User: The target is a type II toxin-antitoxin system RelE family toxin from Streptomyces.

Target sequence: MSRIDFEPAARRYLSDRFKTDPAGVQQLLDSVNLLPGNPRPDGAFAMGSDRFRIRIGFYRVIYVVKQHKPVVLLVEHVGHANRP

Starting minibinder: MLELTRALAKLSPRQVEEASKELSPLLKDYLKAIDAGDGKKMDEVMDKAAKIIAKYTGISYENAKKIYKAAPKNFYTLLMLRFGERD

This is the structural model for those sequences.
């Protein structure tokens, strides 16, 4: 039904982080998998009509809702969040 | 789930590549089963994936199945991140 896709660069970033921060990557995946059921949770900053930015642990995630029925969500970017 | 995540993180690059050859087709089949709404096929595919995970990690087949059943979406997403297509 719903699904989550990752841009290649976001997958590579997370794959690199996976070895040094498996718990943080797992937290990120847990949170991202809740987004199809609640695409704009508290703390998500709207960057455009369908694009959002959210902080999960020490990561900043930018995602876009590609489709709404069913929800298809693309993680466009994952980076290190330098600010609390 | 964290036990599985950490076990997958310890795999060498060669082990990841070898496991990816076996798991990547299953992940594609799982995605098709999701799109079709075919829960029986989803479970069948992930049963095969759990056996492959047990082959490459210290996590038993039974524990891998238990982890899948407890959090199916997280299990799939983790495997897709680690073993999915690289382009």

All structures here are modelled, and their effects on binding are predicted rather than measured.

The first mutant is Arg86Asp. The binder's Arg86, in its tail loop, lies near the like charge of target Arg11. What happens?

Advisor: It is predicted to bind worse than the start, and the model finds no reliable placement for it. Reversing the charge might be expected to relieve repulsion, so the contacts do not explain this result.

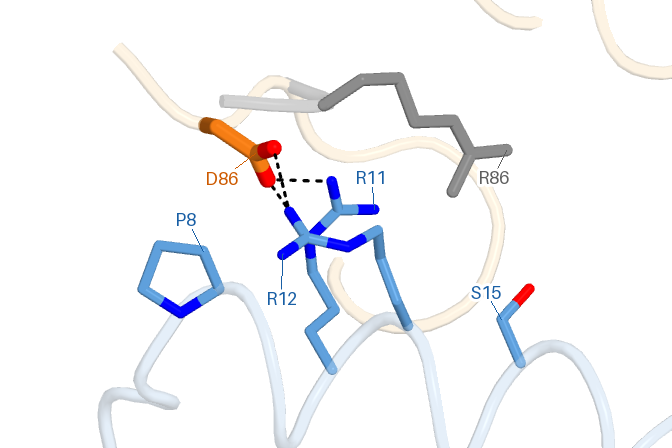
Arg86Asp, with the old side chain in gray, the new one in orange, and target Pro8, Arg11, Arg12 and Ser15 in blue. These views use one predicted model apiece and draw its polar contacts as dashes; the description keeps to bonds found in a majority of the models.

User: What about Arg6His/Leu78Tyr? Binder Arg6, in helix 1, touches target Pro22, and binder Leu78, in helix 5, rests against target Phe18 and Leu29.

Advisor: The predicted effect is negative, with no convincing complex. Tyrosine may be too large and polar for that hydrophobic patch, but neither replacement can be blamed alone.

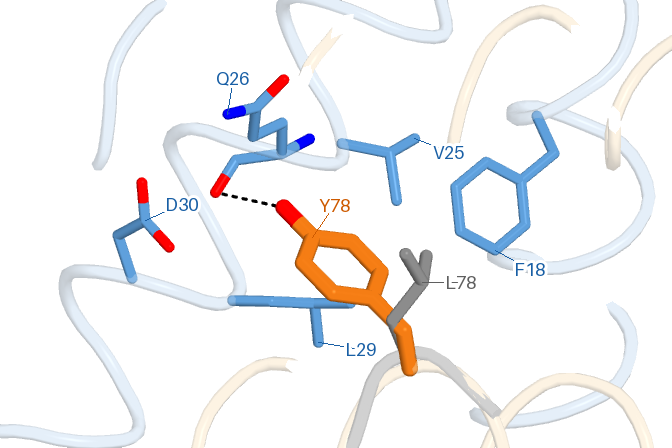
Leu78Tyr among target Phe18, Val25, Gln26, Leu29 and Asp30.

User: Asp35Glu lengthens an acid in binder helix 2 that forms a salt bridge with target Arg3. Does that matter?

Advisor: It is predicted to be harmless, and the start remains the best design so far. Glutamate keeps the salt bridge, suggesting that either length of acid can reach the flexible arginine.

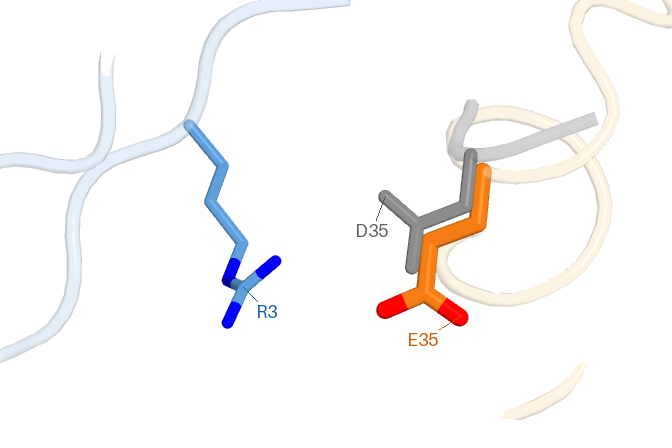
Asp35Glu beside target Arg3.

User: And Arg82Phe? This arginine in binder helix 5 lies against target Phe18.

Advisor: The mutant is expected to be a weaker binder. Its placement is uncertain, but a rigid ring may fit poorly where arginine can bend, even with an aromatic neighbour.

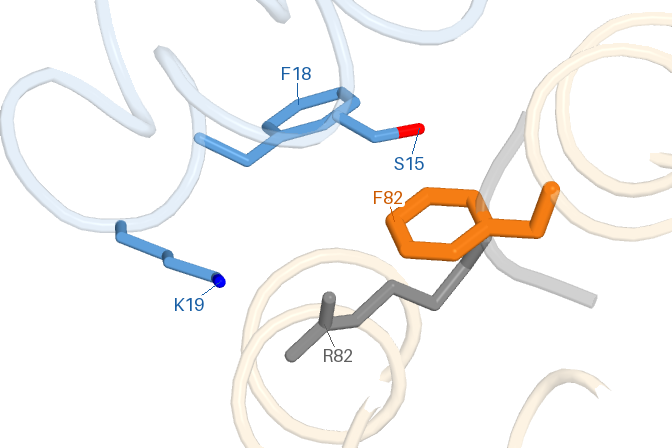
Arg82Phe with target Ser15, Phe18 and Lys19.

User: How does Lys73Thr fare? The lysine, in binder helix 5, only grazes target Asn33.

Advisor: Predicted binding is about the same, so the lysine stays. Threonine sits against target Asn33, while binder Asn74 trades its hydrogen bond to that residue for one to target Gln26. Binder Thr5 gains contact with target Gln26, and binder Thr77 loses target Phe6. These shifts may cancel out.

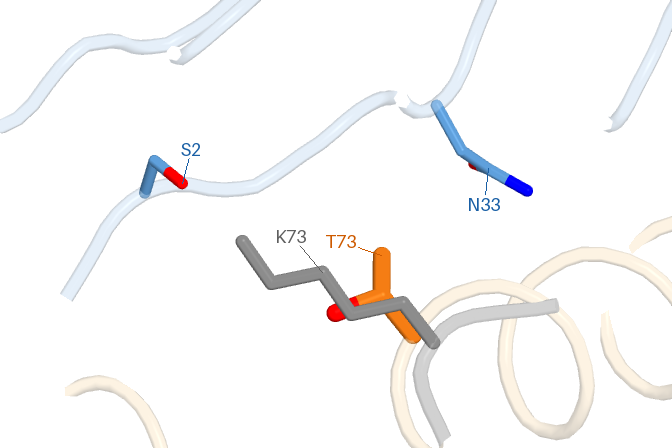
Lys73Thr near target Ser2 and Asn33.

User: Met80Gln changes a residue of binder helix 5 that just brushes target Arg11. What follows?

Advisor: The predicted effect is neutral, and it is not carried forward. Glutamine makes the same marginal contact, which may be why little changes, although binder Leu81 loses touch with target Phe18.

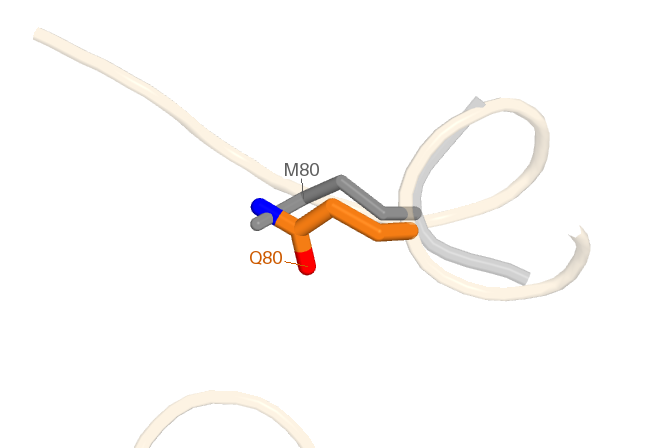
Met80Gln, with no target residue close enough to draw.

User: What about Asp87Leu, at the tip of the binder's tail, where the aspartate hardly reaches target Pro8?

Advisor: By the model, it is about as likely to bind as the start, which stays in place. Leucine finds no lasting partner, so its hydrophobic surface probably goes unused. A backbone hydrogen bond between binder Glu85 and target Arg11 disappears at no evident cost.

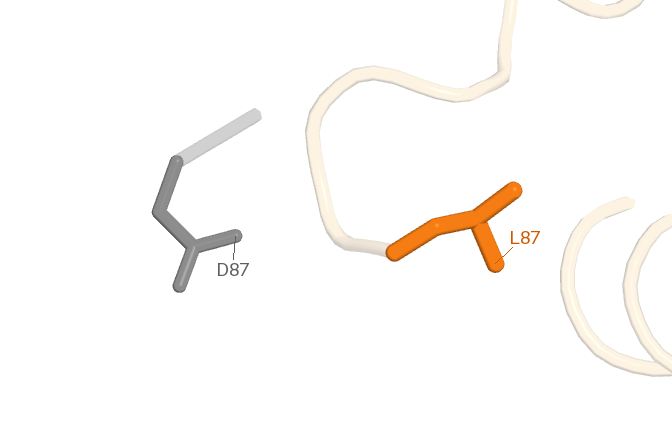
Asp87Leu, with the old binder laid onto the new pose and no target residue near enough to draw.

User: Next is Thr77Lys. This threonine in binder helix 5 contacts target Phe6, Leu29 and Asn33, and hydrogen bonds to that asparagine.

Advisor: The replacement is predicted to be harmful, and no dependable binding arrangement emerges. Threonine offers a methyl group and a hydroxyl to a surface that is part greasy, part polar. A long, charged lysine probably cannot fit the same space.

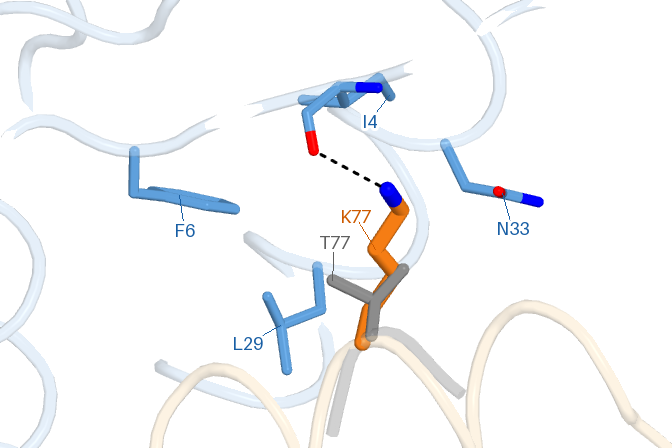
Thr77Lys among target Ile4, Phe6, Leu29 and Asn33.

User: And Ala9Thr, where the alanine in binder helix 1 sits against target Phe18?

Advisor: This mutant is less likely to bind, by the model, which cannot place it with confidence. A branched side chain may crowd the target's ring, and threonine also suits a helix less well than alanine.

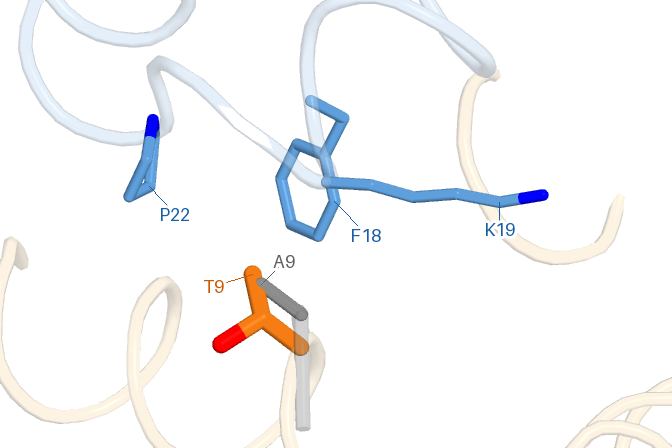
Ala9Thr with target Phe18, Lys19 and Pro22.

User: Arg82Leu returns to the binder arginine lying against target Phe18. How does it compare with the start?

Advisor: It is predicted to bind far better and becomes the best design so far. Leucine keeps the contact with target Phe18. Target Pro22 now meets binder Ala9 instead of Arg6, and binder Leu81 exchanges target Phe18 and Leu29 for Ser15. Leucine probably gives the ring a nonpolar partner without arginine's charge or phenylalanine's rigid bulk.

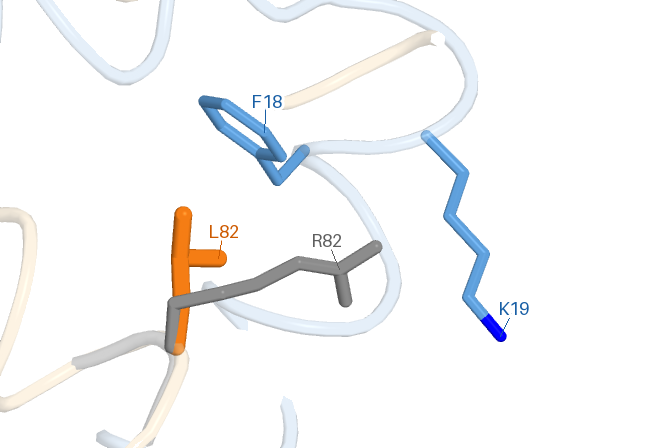
Arg82Leu beside target Phe18 and Lys19.

User: On that design, what does Leu81Val do? Binder Leu81, in helix 5, now touches target Arg11, Leu14 and Ser15, with a backbone hydrogen bond to the arginine.

Advisor: The predicted effect is positive, so it joins Arg82Leu in the best design so far. Valine touches the same residues and adds target Phe6 and Leu29. Backbone hydrogen bonds from binder positions 80 and 81 to target Arg11 are lost, as is the packing of binder Met1 against target Gln26. The shorter side chain may let the helix settle more snugly into the hydrophobic patch.

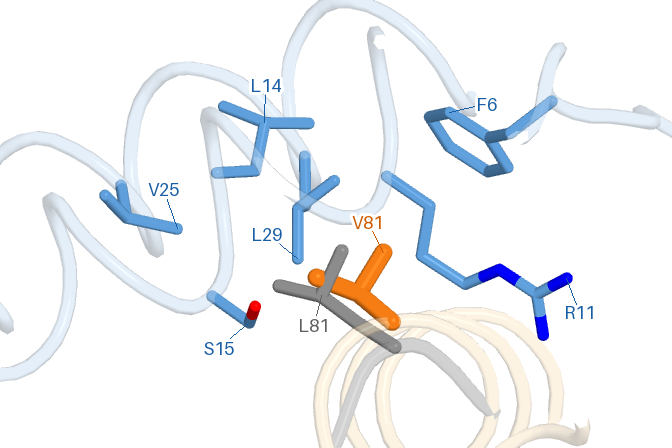
Leu81Val among target Phe6, Arg11, Leu14, Ser15, Val25 and Leu29.

User: What about Leu2Ser/Gly39Lys? Binder Leu2, in helix 1, skims target Gln26, while binder Gly39, in helix 3, has no consistent contact.

Advisor: The pair is predicted to be helpful, and both are carried forward. Serine still only skims target Gln26, while lysine lies against the target's Met1. That added contact could explain the gain, as could removing a probably exposed leucine, but neither replacement is tested alone.

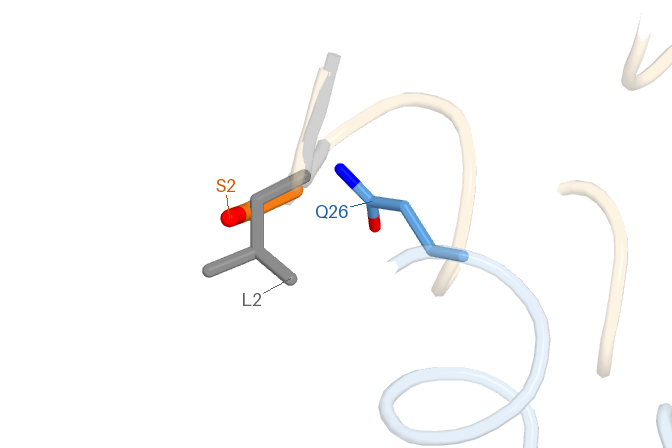
Leu2Ser near target Gln26.

User: Val81Trp changes the binder valine that meets target Phe6, Arg11, Leu14, Ser15 and Leu29. What is the result?

Advisor: It is expected to be a much weaker binder than the best design so far, so valine stays. No trustworthy complex is modelled. A site that prefers valine to leucine probably has no room for tryptophan.

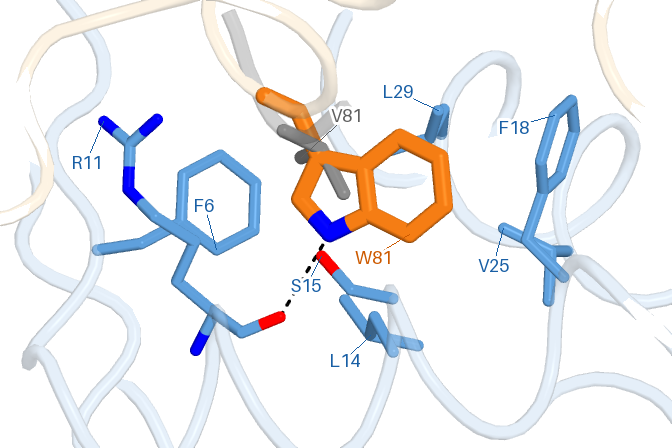
Val81Trp with target residues including Phe6, Leu14, Phe18 and Leu29.

User: How about Asn74Thr/Met80Arg, both in binder helix 5? The asparagine hydrogen bonds to target Asp30 and Asn33, and the methionine now touches target Phe6.

Advisor: Together they are predicted to be harmless, but are not kept. Threonine retains only the bond to target Asp30, and arginine swaps the ring contact for a salt bridge with target Asp5. Binder Met1 and Lys73 gain contact with target Gln26 and Asn33 respectively, while binder Thr77 loses target Leu29. Gains and losses plausibly balance.

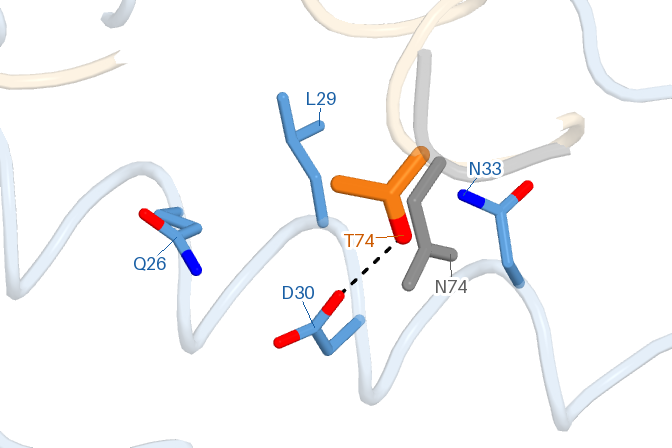
Asn74Thr with target Gln26, Leu29, Asp30 and Asn33.

User: And Asp35Ile/Leu82Phe? Binder Asp35 lies against target Arg3 in a salt bridge, and binder Leu82 touches target Ser15 and Phe18.

Advisor: The predicted effect is strongly negative, leaving no reliable binding position. Isoleucine cannot form the salt bridge, and phenylalanine at position 82 is also unfavorable in the starting design. Both may contribute, though their shares cannot be separated.

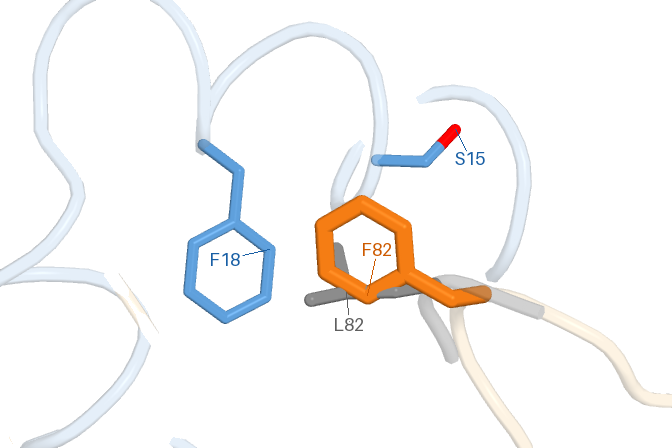
Leu82Phe beside target Ser15 and Phe18.

User: What does Met1Ile do? The binder's Met1, in the loop before helix 1, makes only glancing contact with target Gln26.

Advisor: It is predicted to bind far worse, so methionine stays. Isoleucine rests against target Gln26, binder Lys73 gains a hydrogen bond to target Ser2, and binder Thr77 loses target Leu29. These modest changes do not explain so large a drop.

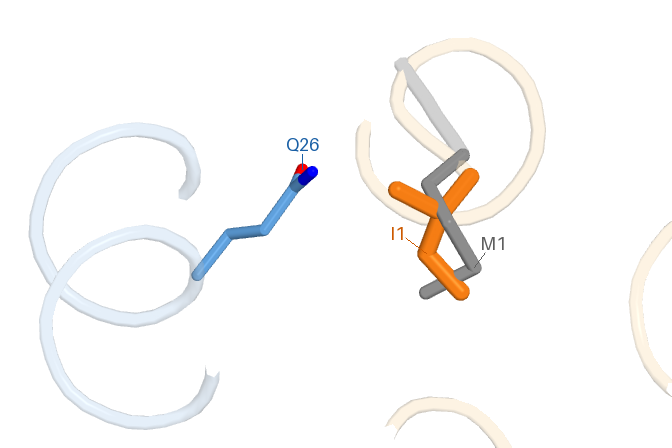
Met1Ile near target Gln26.

User: Leu82Ile moves the branch point of the binder side chain that touches target Ser15 and Phe18. How does it fare?

Advisor: Predicted binding is essentially unchanged, and leucine is retained. Isoleucine keeps target Phe18 but not Ser15, and target Arg11 loses its contact with binder Val81 and its backbone hydrogen bond with binder Glu85. Covering the ring with a medium aliphatic side chain seems to be what counts.

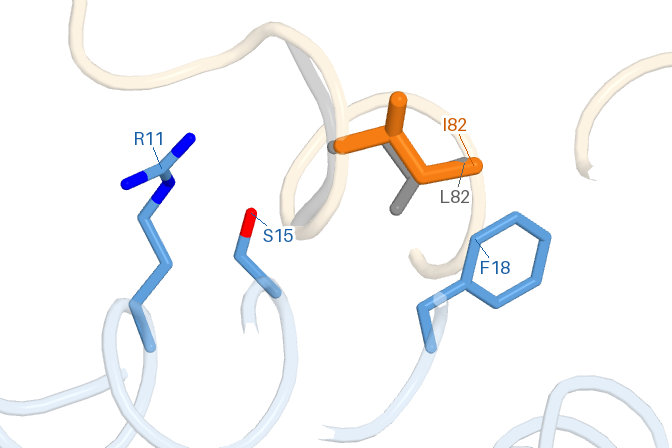
Leu82Ile with target Arg11, Ser15 and Phe18.

User: Which design ranks best overall, and what does this target want from a binder?

Advisor: The best carries Leu2Ser/Gly39Lys/Leu81Val/Arg82Leu. It is predicted to bind far better than the start, with a confidently modelled interface.

Its sequence: MSELTRALAKLSPRQVEEASKELSPLLKDYLKAIDAGDKKKMDEVMDKAAKIIAKYTGISYENAKKIYKAAPKNFYTLLMVLFGERD

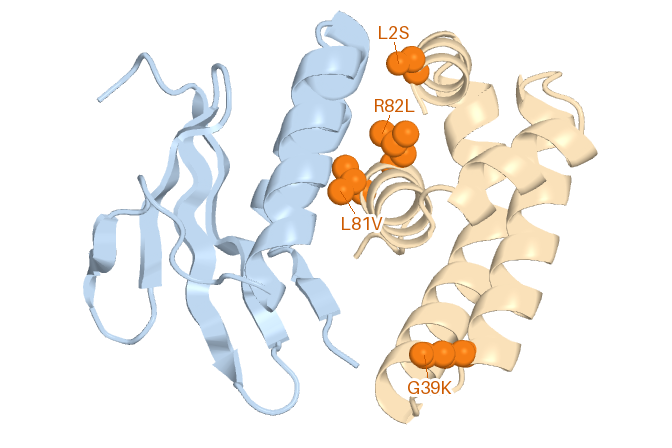
The whole final complex, with the target in pale blue, the binder in pale orange, and side chains that differ from the start as orange spheres.

The predictions favor compact nonpolar side chains over the target's Phe6, Leu14, Phe18 and Leu29. Binder helix 5 supplies most of them: Leu78, valine at 81, and leucine or isoleucine at 82, with Thr77 fitting the patch's polar edge. From binder helix 1, Thr5, Leu8 and a small Ala9 also close around target Phe18.

Polar partners surround this core. Binder Thr5 hydrogen bonds to target Gln26, binder Asn74 to target Asp30 and Asn33, and either acid at binder position 35 pairs with target Arg3. Binder Ile34, Lys39 and Met42 gather around the target's Met1, although the evidence for Lys39 comes only in combination with binder Ser2. Binder positions 73, 74, 80 and 87 tolerate the replacements tried.

The predictions argue against aromatic bulk at binder positions 81 and 82, and possibly 78, and against lysine at 77 or threonine at 9. They also favor keeping the binder's Met1 over isoleucine and Arg86 over aspartate, for reasons the contacts leave unclear.